The target is FliW, a flagellar assembly factor from Bacillus subtilis. Its site here is a patch of loops and helices where acidic side chains mix with hydrophobic ones.

Target sequence: MIIHTKYHGQMNIKEEQIILFESGIPGFLEEKQFVILPLSEDSPFVALQSVTSENLAFIVVSPFIFFKNYEFDLDESTAELLDIDNIQDVEVMTILTMAEPFEKSTANLLAPIIVNRKNMMAKQVVLHDSSYTTKHPIGGESC

Starting antibody Fv: VH: QVQLVQSGAEVKKPGASVKVSCKAFGYSSTSYRIHWVRQAPGQGLEWVGWITPDSGKANYAQKFQGRVTMTRDTSISTAYMELSRLRSDDTAVYYCARIVLFGPYHEIWGQGTMVTVSS VL: DIQMTQSPSSVSASVGDRVTIACRASESIDNYANWYQQRPGKAPQLLIYATSNLKSGVPSRFSGSGSGTDFTLTINSLQPEDFATYYCQQLTLYRFTFGGGTKLEIK

Backbone model:
């Protein structure tokens, strides 16, 4: 199918690439279908692009690349909603807020995106009572 | 600094019950599950189950289904494991632990509680 | 529940030896296997997570490998402090199982 994207122009995607957010994403509750599009070859950064809204895309990354101490449990309601049986089926992504210089860009570690790769269902979850925030610098704390 | 402190050693007779406590210090989060793992003398590690402090929801290994109950009191940051209908092969050190599914480097283990079942 | 079969149950070895410990899962766990070290009278300590990742502070003489159902812990150039019991652990969504353990003894 043909979609229009924020960073990649017109793209032909396959239906099996579509990630379903049944409840949408916080702030975008009617946006339920997304696709992952690489931003560049061999880059860990990708776009989480709305299938229906050209100008809606999030820059996301696996948080474990930049935050080696990042940890959390997945709550039972999310595991049930996404039909998750095994950790090996789960992909974790975090939304970045881009800055200049790039090292001052921040990751939303408070609200990771959880994807079940077996059925392509996903949800952005909030890690209640954690010490994480929405703005963790990917370059680390300046001195 | 996160720390798990368990209740003291217990001696029980067969057929009795034991309730072991595990108090969390250095954090107040209810987002992390507390796991229970036991080890009989000279034997290997055996996962018993977990409890989610915020909901009180628990999940038990098949072997312990029907004999174990896990509860918590969030006001004092304490988890409990109760094992009923004790028998001599329940003699073990019982550990509580924060074992996270994602990001494995902050595993915190309690010091262990020896439970001895003898007549 | 997924069963973890660990072999050997004990190994007798000398300082400087290379030791390999095997673990087999009853079904595929991809790369979600952990390795623990336990010294007598102490709680277990994580050595390796997700098959091959050394936890911070673990010496580089420890390594892990494998995938699917077959996993290996290797200790190169065994040191006196490495004499302990080693456990593999599988990690599915919050339902854990441990291998039976491998006791590493000084020869």

Antibody residues are marked HC (heavy chain) or LC (light chain), and unmarked ones belong to FliW. Numbering runs sequentially along each chain. Every structure and outcome is computed, not measured. Each mutant is built on the best design so far, the baseline, and compared with it.

Problem: Is HC W50K/V100K something I'd regret ordering?

Solution: Probably; predicted binding gets far worse. HC W50 rests against E76, and HC V100 against E71. Lysines look like natural partners for glutamates, yet the mutant has no reliable modelled pose. Packing may matter more than charge at one or both positions.

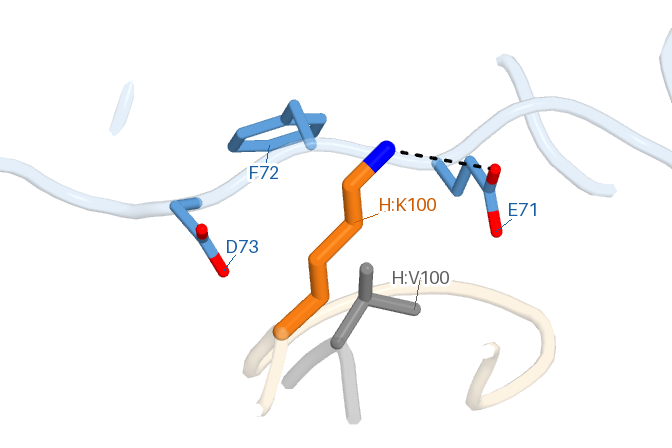
HC V100K near E71, F72 and D73, with the old side chain gray, the new one orange and target residues blue. Here and below, any dashes link polar atoms that lie close in one sampled model; the description keeps to bonds found in a majority of the models.

Problem: Should I expect LC S28Y/L91E to leave binding intact, or alter it?

Solution: Expect it to improve. LC S28 grazes Q88, while the tyrosine finds no steady partner, and LC position 91 only brushes I87 before and after. Nearby, LC L93 gains packing against I87, though the contacts don't clearly explain the improvement. Both changes enter the baseline.

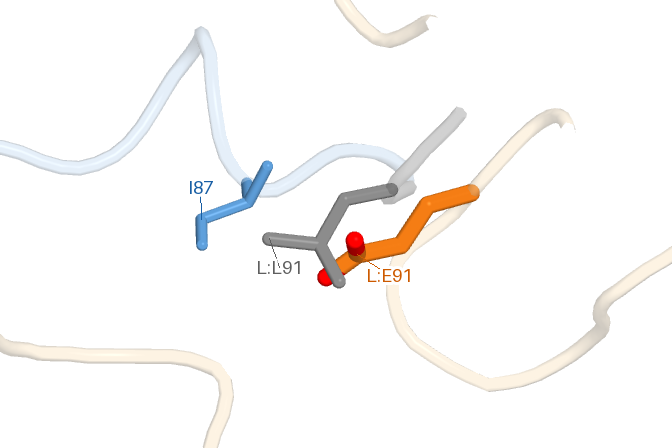
LC L91E beside the target's I87.

Problem: Is binding worse or better with HC F102K plus LC Y32R?

Solution: Far worse, by prediction. HC F102 pairs its backbone with F72 and nestles among F72, L74, I87, V90 and V92, while LC Y32 lies against I87 and Q88. The mutant cannot be placed with confidence, plausibly because burying a charge in that hydrophobic cluster is costly.

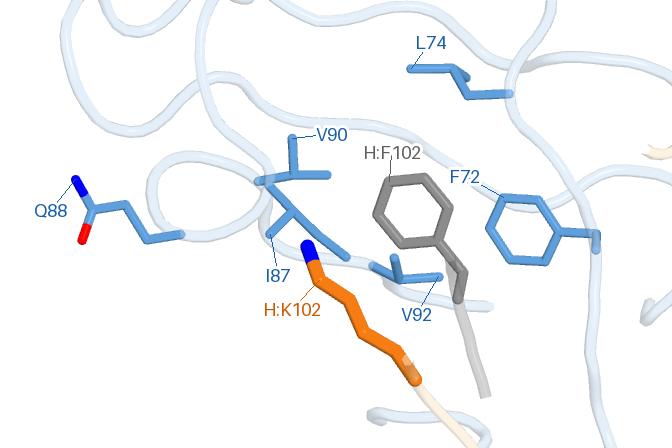
HC F102K laid onto the baseline pose, among F72, L74, I87, V90 and V92.

Problem: Would I regret ordering HC Y32L plus LC D30G?

Solution: Probably; computed binding falls sharply. HC Y32 hydrogen-bonds to the E71 backbone and leans on F72 and D73, and LC D30 touches Q88. Leucine lacks the bonding hydroxyl and glycine has no side chain, which may be why no dependable pose emerges.

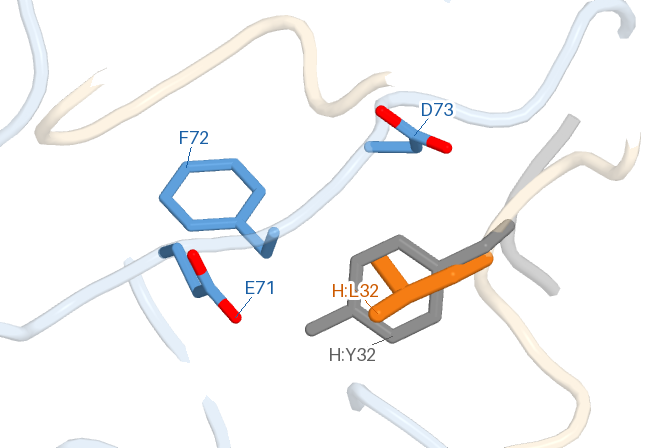
HC Y32L beside E71, F72 and D73.

Problem: Should binding survive HC R33A/R98D intact?

Solution: No, it is predicted to weaken greatly, leaving the pose uncertain. HC R33 forms a salt bridge with D73 and hydrogen-bonds to the L74 backbone, while HC R98 pairs with E71. Removing both positive charges and adding a negative one probably suits this acidic stretch poorly.

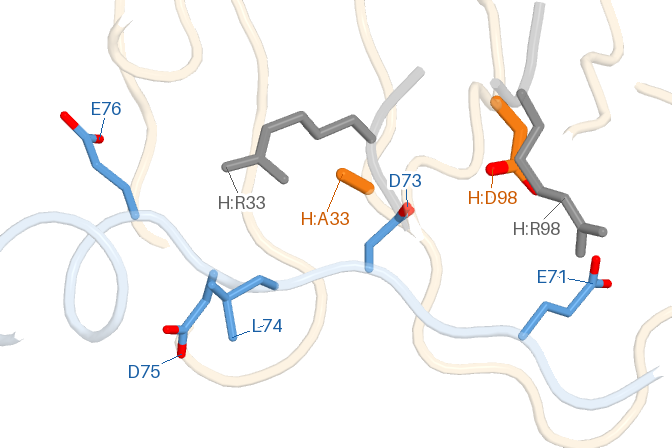
HC R33A/R98D with E71, D73 and L74.

Problem: Is binding worse or better with HC V100K/P104Y?

Solution: Much worse, as modelled. HC V100 sits against E71 and F72, and HC P104 skims the loop from K68 to E71. With no trustworthy pose, crowding by the larger side chains is only a guess. Both mutants carrying HC V100K have fared badly, though neither isolates it.

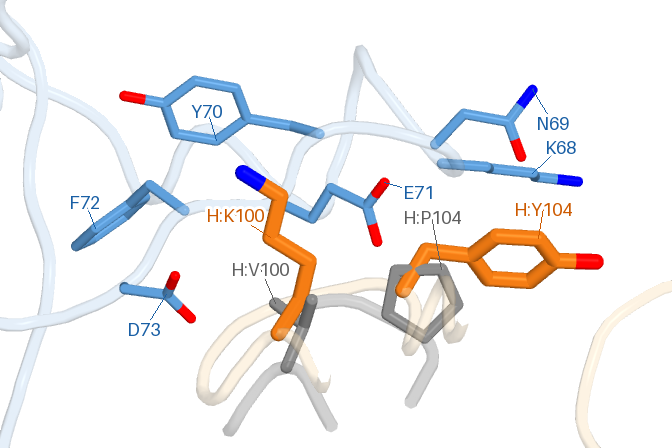
HC V100K/P104Y along the target's K68 to D73.

Problem: Is HC F102I plus LC T92H an order I'd regret?

Solution: No, predicted binding improves greatly. HC I102 keeps the backbone bond with F72 and the packing against F72, L74 and I87, giving up V90 and V92. Where LC T92 merely brushes D85 and N86, histidine lies against D85 and hydrogen-bonds to its backbone.

Elsewhere, HC S29 gains a bond to the D129 backbone, LC L93 trades I87 for A79, LC Y94 picks up I87, and HC K57 loses its salt bridge with E80. A more compact hydrophobic fit, the added hydrogen bonds or both could be responsible. The two changes join the baseline.

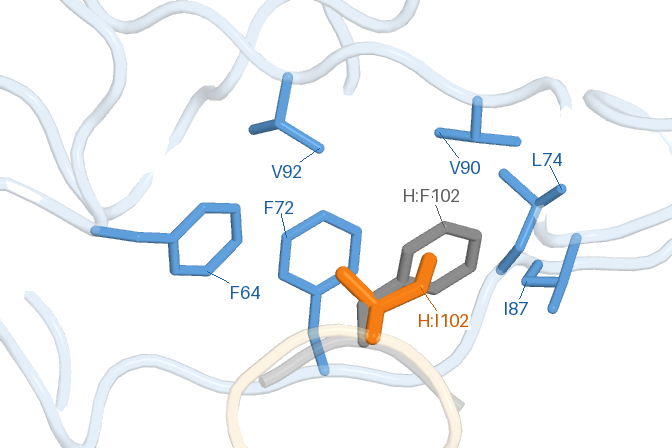
HC F102I among F64, F72, L74, I87, V90 and V92.

Problem: Should I expect HC Y32L/R33S to leave binding as it is?

Solution: No, expect a large loss. The tyrosine and arginine grip the stretch from E71 to L74, whereas leucine makes no lasting contact and serine hardly reaches D73. HC W50 and HC K57 also let go of E76, and HC D54 ends up near D75, where like charges may repel.

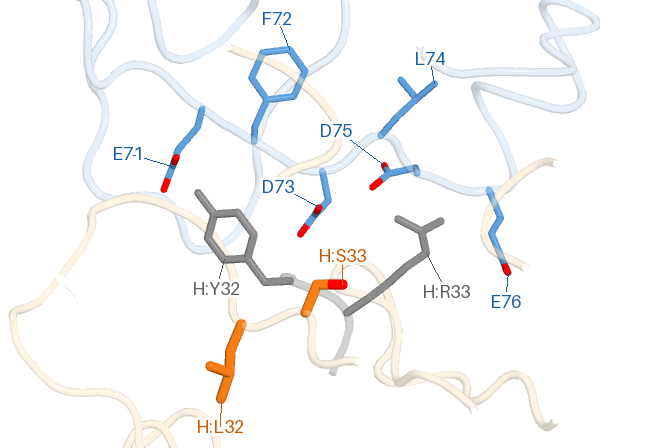
HC Y32L/R33S along the target's E71 to E76.

Problem: Is binding worse or better with HC I102M plus LC A50H?

Solution: Far worse in the prediction, with no convincing pose. Methionine is still hydrophobic, but longer and more flexible than the isoleucine seated against F72, L74 and I87. Alternatively, histidine may not fit where the small LC A50 just grazes Q88.

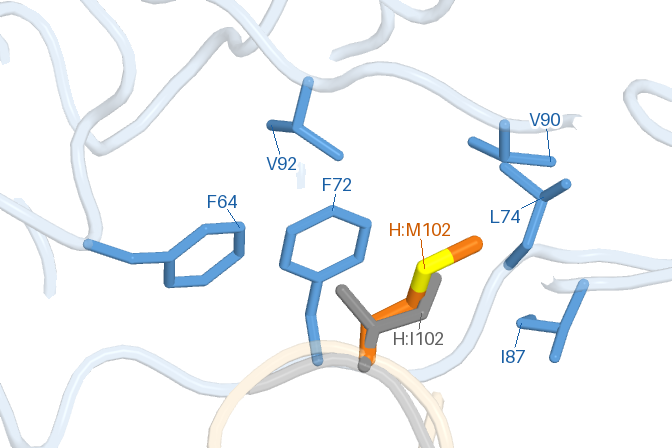
HC I102M with F72, L74, I87 and their neighbors.

Problem: Would I be sorry to order HC R33Y/L101V?

Solution: Probably; modelled binding is much weaker. The tyrosine packs against D73 and bonds to the L74 and E76 backbones, but cannot replace arginine's salt bridge. HC V101 keeps leucine's contact with I87, while HC Y32 loses its hold on E71 and F72. The lost charge and disturbed neighbor seem the likelier causes.

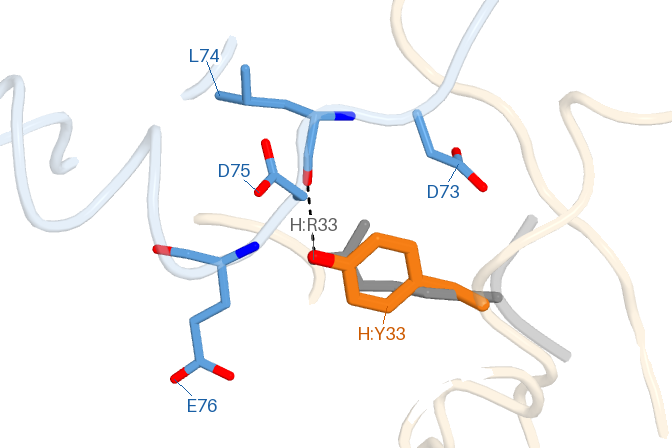
HC R33Y beside D73, L74, D75 and E76.

Problem: Does HC V100G plus LC H92N leave binding intact, or shift it?

Solution: It shifts predicted binding steeply downward. Glycine gives up valine's packing against E71 and F72, and asparagine only skims D85, without histidine's hydrogen bond. HC S29 and HC T30 also lose their bonds to D129, suggesting that the disturbance spreads across the interface.

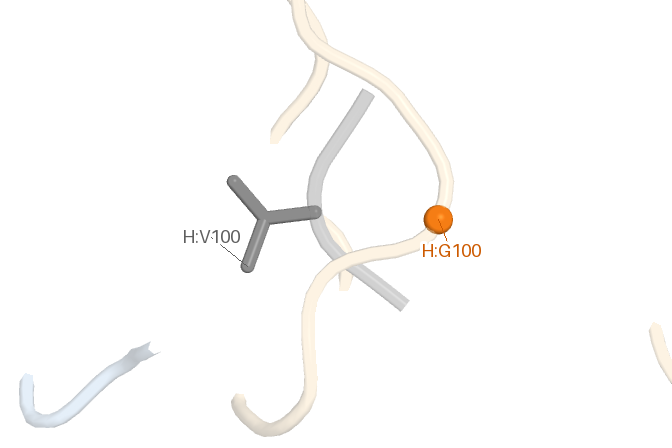
HC V100G, with the old binder laid onto the new pose and no target residue close enough to draw.

Problem: Is binding worse or better with HC P104G/H106I?

Solution: Much worse, as computed, and the pose is unresolved. In this baseline HC P104 rests on N69, and HC H106 touches and hydrogen-bonds to E71. Isoleucine's side chain cannot make such a bond, and glycine may loosen a loop that proline stiffens.

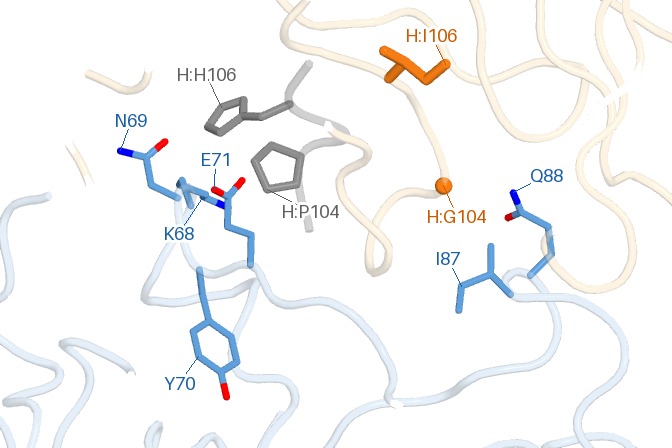
HC P104G/H106I laid onto the baseline pose, near K68, N69, Y70 and E71.

Problem: Is HC G103V plus LC Y32N something I'd regret ordering?

Solution: Probably; expected binding drops a long way, with no reliable pose. HC G103 brushes F64, Y70 and E71, perhaps leaving little room for valine. LC Y32 now lies against N86 and Q88 and hydrogen-bonds to D89, a span that asparagine may be too short to cover.

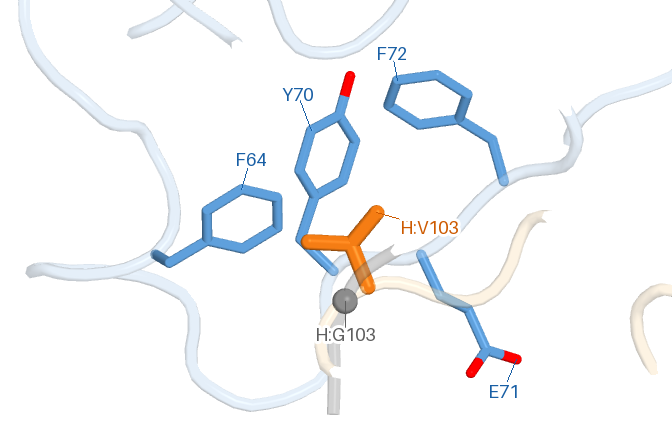
HC G103V laid onto the baseline pose, near F64, Y70, E71 and F72.

Problem: Should I expect binding to hold steady with HC Y32K/R98H?

Solution: No, expect it to get far worse. HC K32 makes a salt bridge with E71, but HC H98 loses the one arginine had. Tyrosine's bond to the E71 backbone disappears, and both it and HC V100 no longer cover F72. Relocating the positive charge apparently cannot make up for these losses.

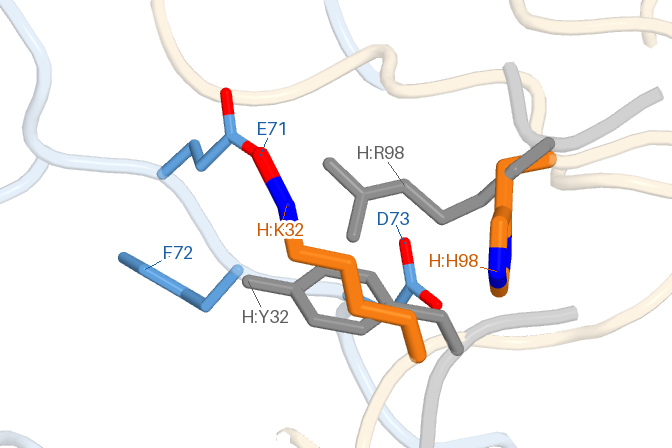
HC Y32K/R98H beside E71, F72 and D73.

Problem: Is binding worse or better with LC H92N/Y94R?

Solution: Far worse, the prediction says. Asparagine again misses the D85 backbone bond. Arginine gains a salt bridge with E76 but surrenders tyrosine's contacts with D73, I87 and the L74 backbone, and HC R33 loses its bridge with D73. The new charge pair looks like a poor trade.

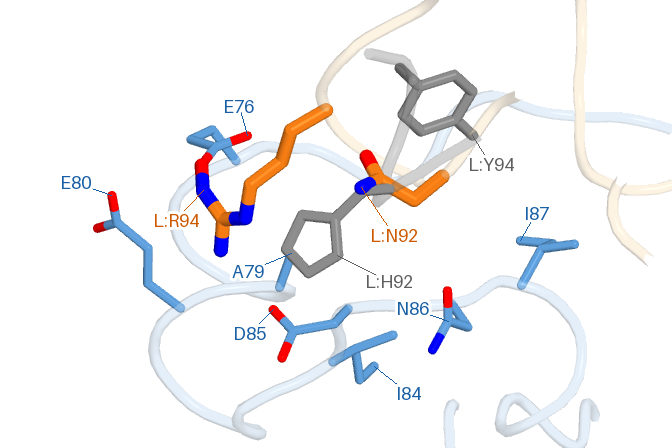
LC H92N/Y94R with E76, D85, N86, I87 and nearby target residues.

The best design overall combines HC F102I with LC S28Y/L91E/T92H, and is predicted to bind far better than the start.

Final sequence: VH: QVQLVQSGAEVKKPGASVKVSCKAFGYSSTSYRIHWVRQAPGQGLEWVGWITPDSGKANYAQKFQGRVTMTRDTSISTAYMELSRLRSDDTAVYYCARIVLIGPYHEIWGQGTMVTVSS VL: DIQMTQSPSSVSASVGDRVTIACRASEYIDNYANWYQQRPGKAPQLLIYATSNLKSGVPSRFSGSGSGTDFTLTINSLQPEDFATYYCQQEHLYRFTFGGGTKLEIK

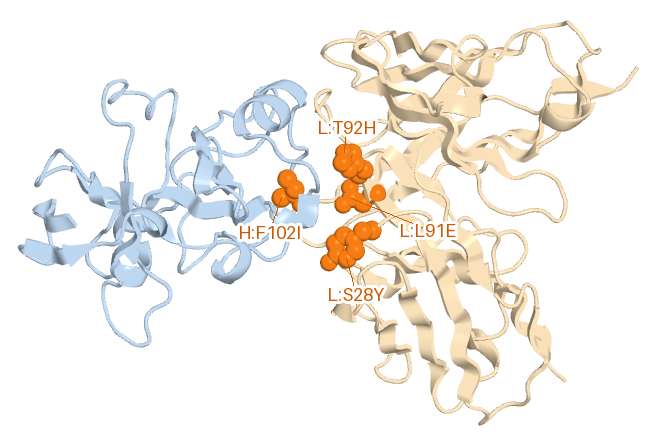
The final complex, with FliW pale blue, the antibody pale orange and side chains that differ from the start as orange spheres.

So what does FliW want from a binder? Since the changes come in pairs, preferences at single positions are inferences. The predictions favor a compact, branched hydrophobic residue at HC 102 against F72, L74 and I87, supported by valine at HC 100. They favor arginines at HC 33 and HC 98 to pair with D73 and E71. They also favor rings that both pack and hydrogen-bond: tyrosines at HC 32, LC 32 and LC 94, and histidines at LC 92 and HC 106.

They disfavor trimming those side chains, disturbing the glycine and proline at HC 103 and HC 104, and swapping a packing residue for a positive charge simply because the site is acidic.